Designing a minibinder against a PRC-barrel domain-containing protein

The target, a PRC-barrel domain-containing protein or one domain of it, has this sequence: MMTATFGRELIGLSVVDTRGDILGTVADLMLDLSNGSVGTMVIELGDGLDADLLPWPSEAGLMLLPTEEIDRVGAQIVLNR

The starting binder, 69 residues long, has this one: SPPPPRRYVFVAEGPLDGYLVTMIIYVEVSEEGVEVEVEVEIEDPSEETRRHVEEIAEQVRESFRRLFQ

Backbone model:
């Protein structure tokens, strides 16, 4: 029961880790209508990044980031790590 | 002076209990905190489904509030 959610202000925001390194940009947010949870943010990885070196699953340049990893949503998406 | 509030709108649509449900989620983030409103569109649901959708909408509201806090 996964449903794609479109948040215009969120799409394209940079995703940064605690060191300030840019990992990519927001591509989508996944809402599960069967239970009301938003558990996954889909990230388009930045050019030159090796998905195999990141701790989260990825496919075809898209990374599935658990929303628990997010510290803050503002001008950028800031991770806990 | 305080920065202007940030506003986001999300649209989710999918089946629930055999009905097509659309939810429009409005999020406003300001110095006062995170405010989330959820509008639900569903056509003539049974009483049981209406209650179920209301429960899911509350979970959606909390999920988005947590994400933006």
């Amino acid at each position: 029961m996964m449903t794609a959610t479109f948040g215009r202000e969120l799409i394209g925001l940079s995703v940064v880790d605690t060191r300030g390194d840019i990992l990519g940009t927001v591509a989508d947010l996944m809402l599960d209508l069967s239970n009301g949870s938003v558990g996954t943010m889909v990230i388009e990885l930045g050019d030159g990044l090796d998905a195999d070196l990141l701790p989260w699953p990825s496919e075809a340049g898209l990374m599935l980031l658990p929303t628990e990893e997010i510290d803050r949503v503002g001008a950028q998406i800031v991770l806990n790590r | 002076s305080p920065p202007p509030p940030r506003r986001y709108v999300f649209v989710a649509e999918g089946p629930l209990d055999g009905y097509l449900v659309t939810m429009i989620i409005y999020v406003e983030v300001s110095e006062e905190g995170v405010e989330v409103e959820v509008e639900v569109e569903i056509e003539d649901p049974s009483e049981e489904t209406r209650r179920h959708v209301e429960e899911i909408a509350e979970q959606v509201r909390e999920s988005f509030r947590r994400l933006f806090q």

The site combines hydrophobic target residues, including Leu10, Leu29, Leu31, Val38 and Val73, with the exposed backbone of a target loop running from Leu33 to Val38. The starting binder meets it mainly through Tyr8 and Phe10 on its first strand and a helix face extending from Ile56 to Phe68.

All structures and binding outcomes here are computed predictions, not measurements. Each candidate is made from the working design, the best so far, and compared with it. Residues belong to the binder unless marked as the target's.

1. Is it correct to say that glutamate in place of Asp17, with arginine in place of Leu20, outperforms the starting design? No, it is predicted to underperform. Neither position 17, in a loop, nor position 20, on the second strand, has a steady target contact before or after. Ile56 loses its contact with target Asn35, but the link to these replacements is unclear.

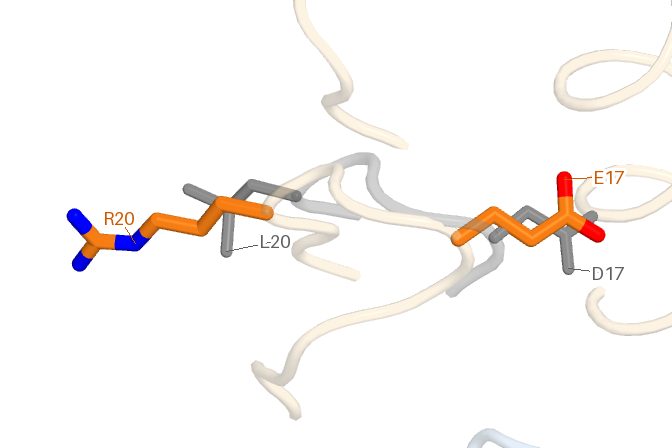
Glutamate in place of Asp17 and arginine in place of Leu20, with old side chains gray and new ones orange; target residues, blue in other close-ups, are too distant to appear. In every panel, a dashed line is a polar contact in that particular model; the description keeps to bonds found in a majority of the models.

2. Is a candidate with arginine in place of Glu55 expected to keep, gain or lose binding? It is likely to keep about the same binding, and is not adopted. Neither side chain engages the target from this helix position, which may be why even a reversal of charge is tolerated.

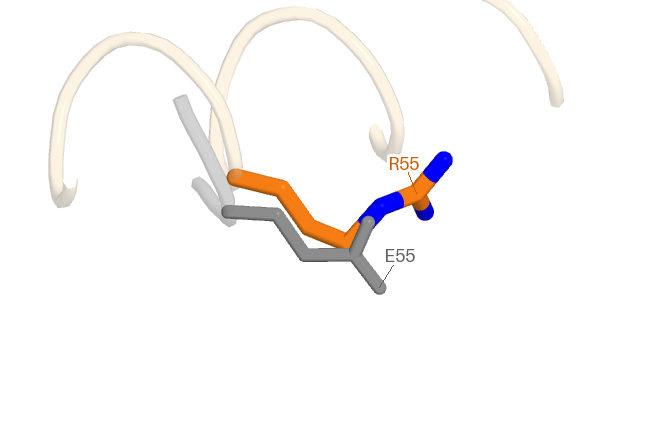
Arginine in place of Glu55, with no target residue near enough to show.

3. True or false: glutamine in place of Arg7, aspartate in place of Glu13 and histidine in place of Phe64 would boost affinity? False; predicted affinity falls sharply. Arg7 and Glu13 only graze the target, whereas Phe64 rests against target Leu29, Leu31 and Val38. Polar histidine plausibly suits that greasy patch poorly, but the candidate cannot be placed reliably on the target, and no single replacement can be blamed.

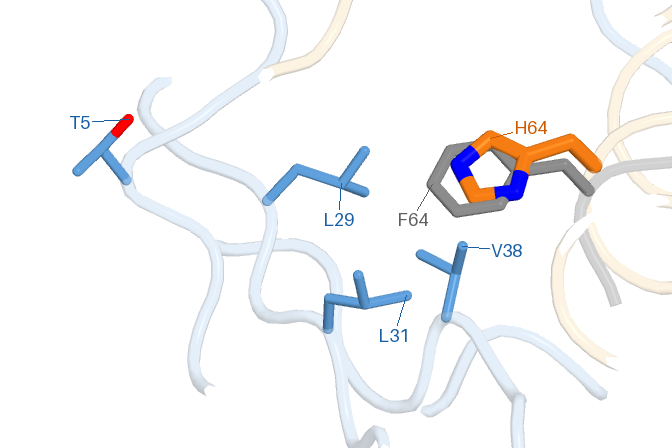
Histidine in place of Phe64, with target Thr5, Leu29, Leu31 and Val38.

4. Would asparagine in place of Gln59 hurt the binder's grip? No, it is predicted to improve it, and this becomes the working design. Glutamine at this helix position lies against target Gly36. Asparagine keeps that contact and adds a hydrogen bond to the backbone of target Asn35, suggesting that the shorter side chain puts its amide at a better distance from the loop. Nearby, Val60 gains a backbone hydrogen bond with target Gly36 and Ser63 shifts its bond to target Val38, although Ala12 loses its packing against target Leu31.

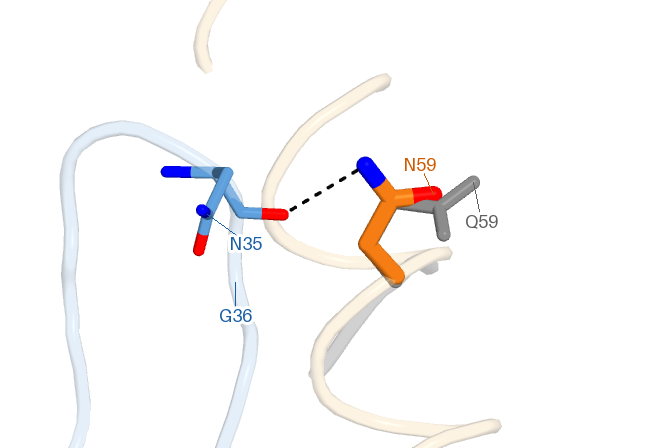
Asparagine in place of Gln59, beside target Asn35 and Gly36.

5. Would you keep or drop a candidate with glutamate in place of Asp17 and threonine in place of Ile56? Keep it; predicted binding improves, and both replacements enter the working design. Ile56, on the helix, lies against target Leu33, Ser34 and Asn35. Threonine, offering both a methyl and a hydroxyl, still touches target Leu33 and hydrogen-bonds to the backbone of target Ser34. His52 and Leu16 also engage that serine, and Glu13 bonds to target Thr3, while the bonds just gained by Val60 and Ser63 disappear. Position 17 still has no steady contact, so threonine is the likelier cause, though it is not tested alone.

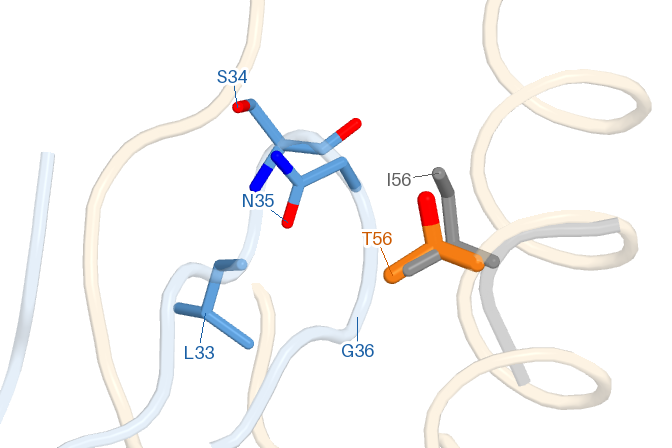
Threonine in place of Ile56, against the target loop from Leu33 to Gly36.

6. With lysine in place of Arg6 and leucine in place of both Phe10 and Val60, does binding retain, exceed or fall short of the working design's level? It is predicted to fall short. Phe10 spans target Thr5, Gly7, Leu10 and Leu29, but leucine reaches only the glycine. Leu60 keeps target Gly36 and loses target Leu31, while position 6 stays marginal. Losing the broad ring and reshaping position 60 may both contribute.

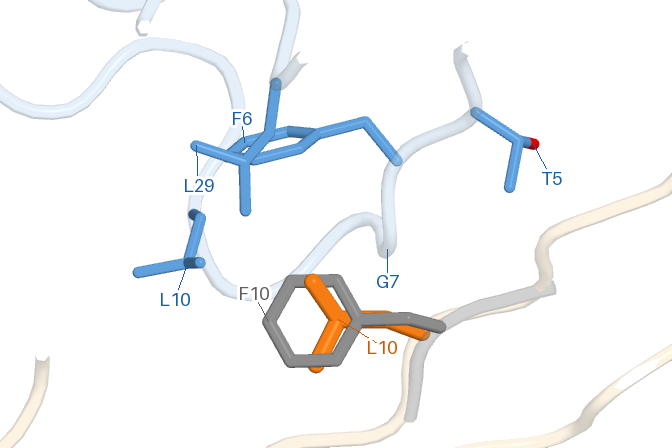
Leucine in place of Phe10, with target Thr5, Phe6, Gly7, Leu10 and Leu29.

7. Is it correct to say that alanine in place of Val60 outperforms the working design? No, it underperforms in the prediction. Alanine stays against target Gly36 and gains a backbone hydrogen bond with it, but no longer reaches target Leu31. Since this replacement comes alone, it suggests that valine's hydrophobic contact is worth more than the new bond.

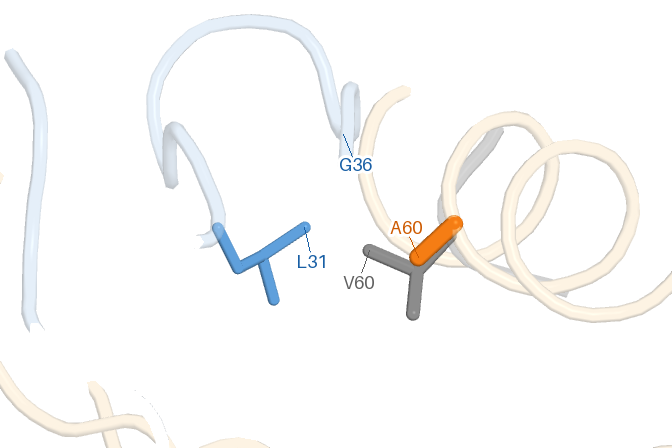
Alanine in place of Val60, beside target Leu31 and Gly36.

8. Should asparagine in place of Pro15, arginine in place of Asn59 and valine in place of Phe64 keep, gain or lose binding? A large loss is expected. Arg59 lies along the target loop without asparagine's bond to target Asn35, and Val64 scarcely reaches target Leu29 and Val38, which the ring had covered. Position 15 trades contact with target Met1 for a brush with target Leu33. The binder also shifts, and Phe10 leaves target Thr5 and Gly7, so the damage probably has several sources.

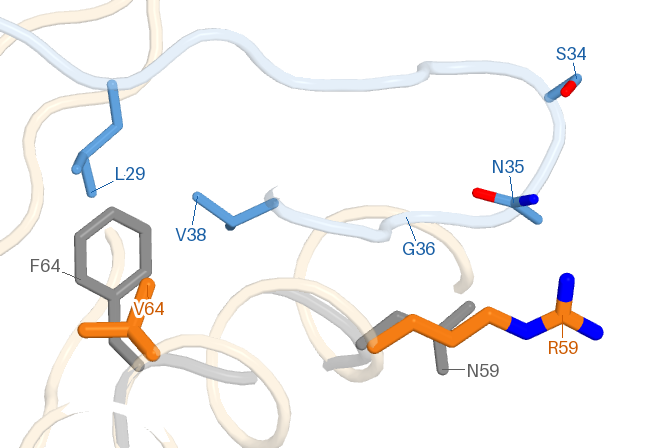
Arginine in place of Asn59 and valine in place of Phe64, with the old binder laid onto the new pose near target Leu29, Asn35, Gly36 and Val38.

9. True or false: alanine in place of Val60 with asparagine in place of Ser63 would boost affinity? False; modelled affinity drops steeply. Ala60 now only skims target Leu31 and Gly36. One helical turn along, Asn63 keeps serine's bond to the backbone of target Gly36 but loses contact with target Val38, and Asn59 no longer rests on the glycine. The result is worse than for alanine alone, perhaps because neighboring contacts loosen together.

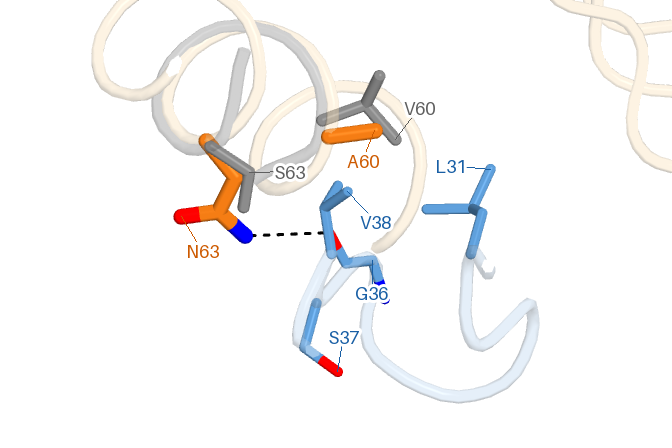
Asparagine in place of Ser63 and alanine in place of Val60, with target Leu31, Gly36, Ser37 and Val38.

10. Would isoleucine in place of Val21 hurt the binder's grip? No, predicted binding holds about steady, and the working design keeps valine. Either side chain on this part of the second strand merely brushes target Leu33, so the extra carbon seems to find little to cover. Thr56 stops packing against that leucine, at no evident cost.

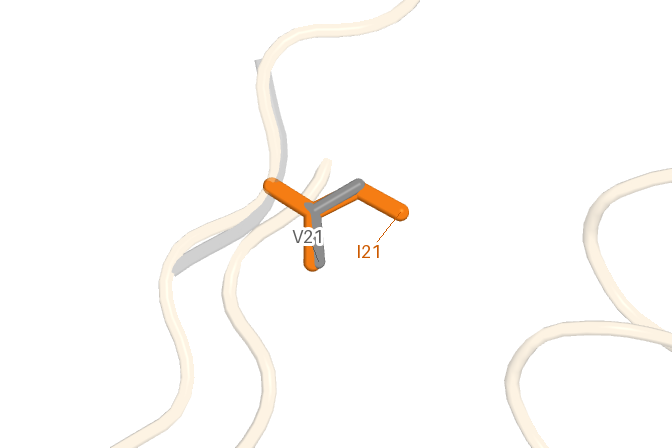
Isoleucine in place of Val21, with no target residue close enough to draw.

11. Would you keep or drop methionine in place of Glu13, phenylalanine in place of Met23 and tyrosine in place of Phe68? Drop them; computed binding suffers badly. Position 13 loses its backbone bond to target Thr3, while position 23 still touches target Leu33. Tyr68, at the end of the helix, holds target Val73 but loses target Leu10, and Phe10 loses target Thr5. An added hydroxyl may fit this hydrophobic corner poorly, though its effect cannot be separated from the others.

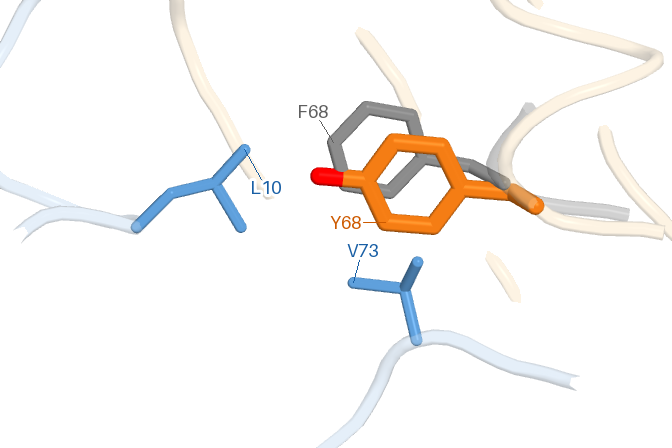
Tyrosine in place of Phe68, near target Leu10 and Val73.

12. Does a candidate with threonine in place of Val9, valine in place of Glu28 and asparagine in place of Ser63 retain, exceed or fall short of the working design's binding? It is predicted to exceed it, and all three replacements are carried forward. Thr9 keeps valine's backbone bond to target Glu9, and position 28 has no steady contact either way. Asn63 again keeps the bond to target Gly36 and gives up target Val38, while Thr56 gains contact with target Asn35. These contacts explain little of the gain. Threonine and valine both suit strands, so an effect on the binder's fold is possible. Unlike in candidate 9, Asn63 here has Val60 beside it, which may make it acceptable.

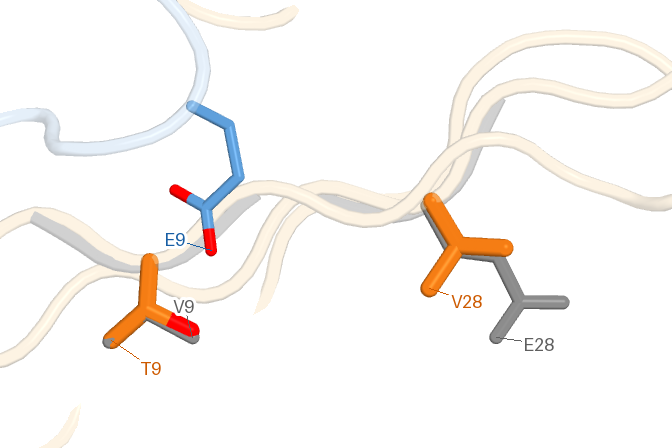
Threonine in place of Val9 and valine in place of Glu28, with target Glu9.

13. Is it correct to say that leucine in place of Arg7, aspartate in place of Asn63 and tyrosine in place of Phe64 outperform the working design? No, predicted performance is on par, and none is adopted. Tyr64 covers target Leu29 and Val38 as phenylalanine does, suggesting that either large ring can serve. Asp63 bonds to the backbone of target Val38 instead of target Gly36, Arg66 gains a bond to target Thr67, and Thr56 loses its bond to target Leu33. Position 7 stays peripheral. Gains and losses may simply cancel.

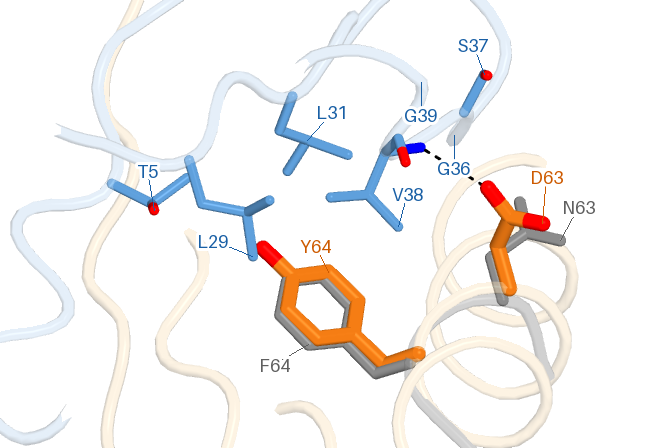
Tyrosine in place of Phe64 and aspartate in place of Asn63, with target residues including Leu29, Leu31, Gly36 and Val38.

14. Is a candidate with histidine in place of Arg7, arginine in place of Gly14 and proline in place of Leu16 expected to keep, gain or lose binding? It is expected to lose a great deal. His7 grazes target Glu9 as arginine does, and Arg14 settles against target Leu33. However, Pro16 gives up leucine's contact with target Ser34, and Thr56 loses its bonds to the backbone of target Leu33 and Ser34. Removing a flexible glycine and adding a rigid proline may distort the strand beside the target loop.

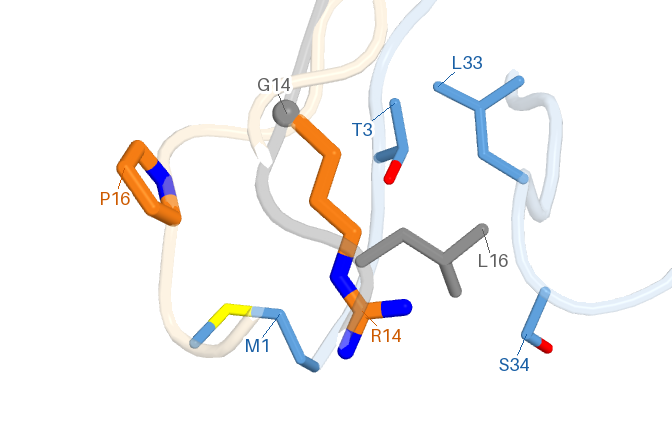
Arginine in place of Gly14 and proline in place of Leu16, with target Met1, Thr3, Leu33 and Ser34.

15. True or false: isoleucine in place of Phe10 with leucine in place of Phe64 would boost affinity? False; predicted affinity goes down. Ile10 retains target Leu10 but loses target Thr5, Gly7 and Leu29, and Leu64 retains target Val38 but also loses target Leu29. Both new side chains are hydrophobic, so what is missing is probably the reach and flat surface of the rings.

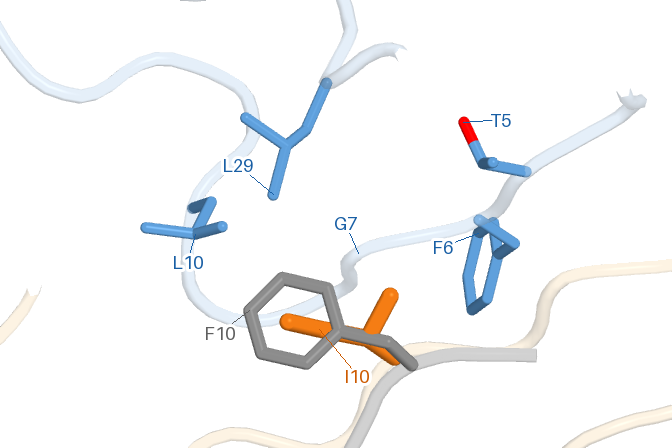
Isoleucine in place of Phe10, with target Thr5, Phe6, Gly7, Leu10 and Leu29.

16. Would lysine in place of Val11 and valine in place of Ala12 hurt the binder's grip? Yes, they are predicted to weaken it greatly. Lys11 keeps a backbone bond to target Thr5, and Val12 presses on target Thr3, Leu31 and Leu33, which alanine only brushes. Yet Thr9 loses its bond to target Glu9, and Phe10 loses target Thr5. Extra bulk may wedge the strand away, or losing the strand-favoring Val11 may loosen it.

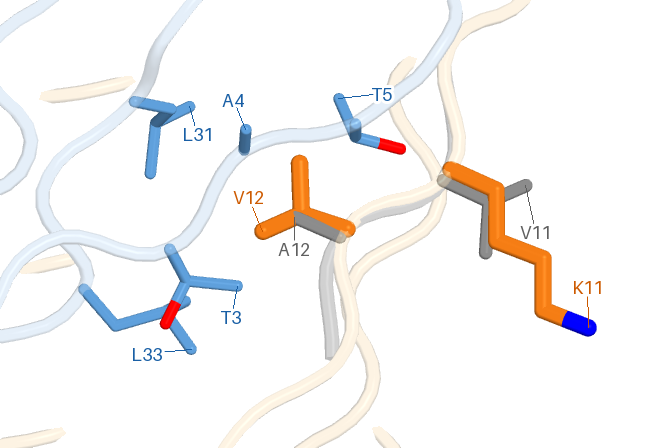
Valine in place of Ala12 and lysine in place of Val11, with target Thr3, Ala4, Thr5, Leu31 and Leu33.

17. Would you keep or drop glutamine in place of Arg6 with isoleucine in place of Val60? Drop the pair; modelled binding suffers. Gln6 gives up faint contacts with target Gly74 and Ala75. Ile60 touches target Leu31 and Gly36 just as valine does, although Thr56 loses target Asn35. The larger side chain may nudge the helix, but the contacts give no clear explanation.

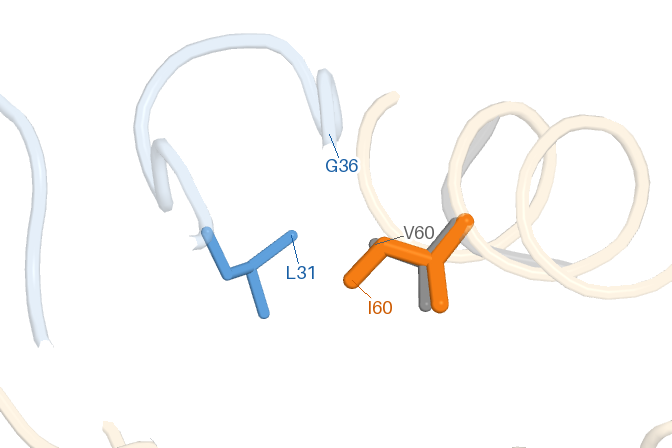
Isoleucine in place of Val60, beside target Leu31 and Gly36.

18. With phenylalanine in place of Met23, leucine in place of Phe68 and tyrosine in place of Gln69, does the candidate retain, exceed or fall short of the working design's binding? It falls far short in the prediction. Position 23 keeps target Leu33, and the terminal position 69 has no steady contact before or after. Leu68 holds target Val73 but loses target Leu10, while Thr9 and Phe10 lose contacts too. Candidate 11 also loses the contact between position 68 and target Leu10, but both candidates carry Phe23, so either change could be responsible.

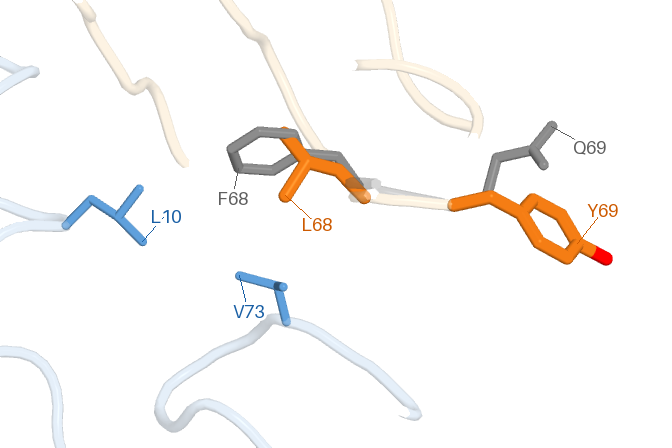
Leucine in place of Phe68 and tyrosine in place of Gln69, with target Leu10 and Val73.

19. Is it correct to say that isoleucine in place of Arg7, asparagine in place of Ala12 and valine in place of Ile25 outperform the working design? No, they are predicted to underperform by a wide margin. The binder sits differently on the target. Positions 7 and 25 lose their light contacts with target Glu9 and Leu31, respectively, and Asn12 brushes only target Leu33, where alanine also lies near target Thr3, Ala4, Thr5 and Leu31. As in candidate 16, position 12 may lack room for a larger residue, though it is never changed alone.

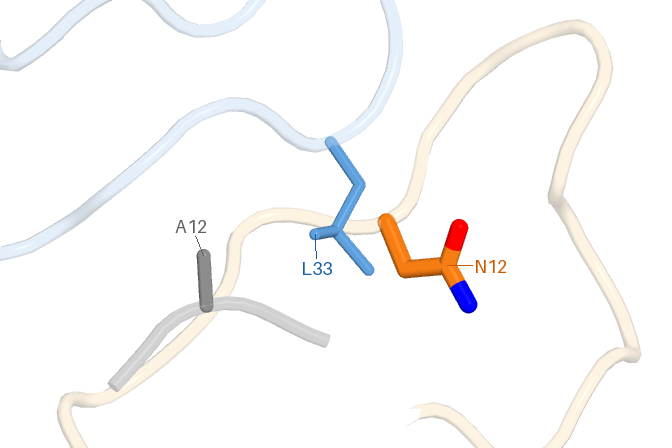
Asparagine in place of Ala12 near target Leu33, with the old binder laid onto the new pose.

The best design overall is candidate 12: SPPPPRRYTFVAEGPLEGYLVTMIIYVVVSEEGVEVEVEVEIEDPSEETRRHVEETAENVRENFRRLFQ

It carries Thr9, Glu17, Val28, Thr56, Asn59 and Asn63. It is predicted to bind far better than the starting design, and its interface is modelled with confidence.

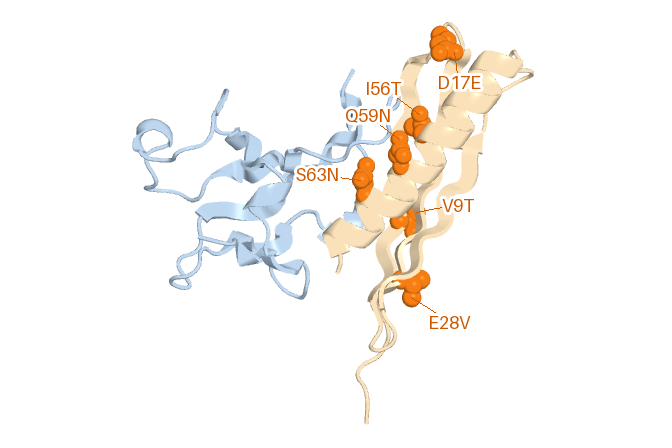
The whole final complex, with the target pale blue, the binder pale orange and side chains that differ from the start as orange spheres.

Against this target, the predictions favor large rings over the hydrophobic surface: Phe10 on target Leu10 and Leu29, phenylalanine or perhaps tyrosine at position 64 on target Leu29 and Val38, and Phe68 on target Leu10 and Val73. Tyr8, Met23 and Leu67 complete the packing. At position 60, facing target Leu31 and Gly36, valine fares best.

Along the target loop from Leu33 to Gly36, the predictions favor short polar side chains that hydrogen-bond to backbone, most clearly Asn59 and probably Thr56, supported by His52 and Leu16. Serine, asparagine and aspartate can each bond to the loop from position 63, with results that depend on the accompanying replacements. The first strand should stay close enough for the backbone at positions 9, 11 and 13 to bond to target Glu9, Thr5 and Thr3.

The predictions disfavor aliphatic residues in place of the interface phenylalanines, histidine at 64, added bulk at 12, arginine at 14 together with proline at 16, and phenylalanine at 23 together with a change at 68. These warnings come from combined replacements, so each is less certain than the predicted cost of shrinking Val60 to alanine.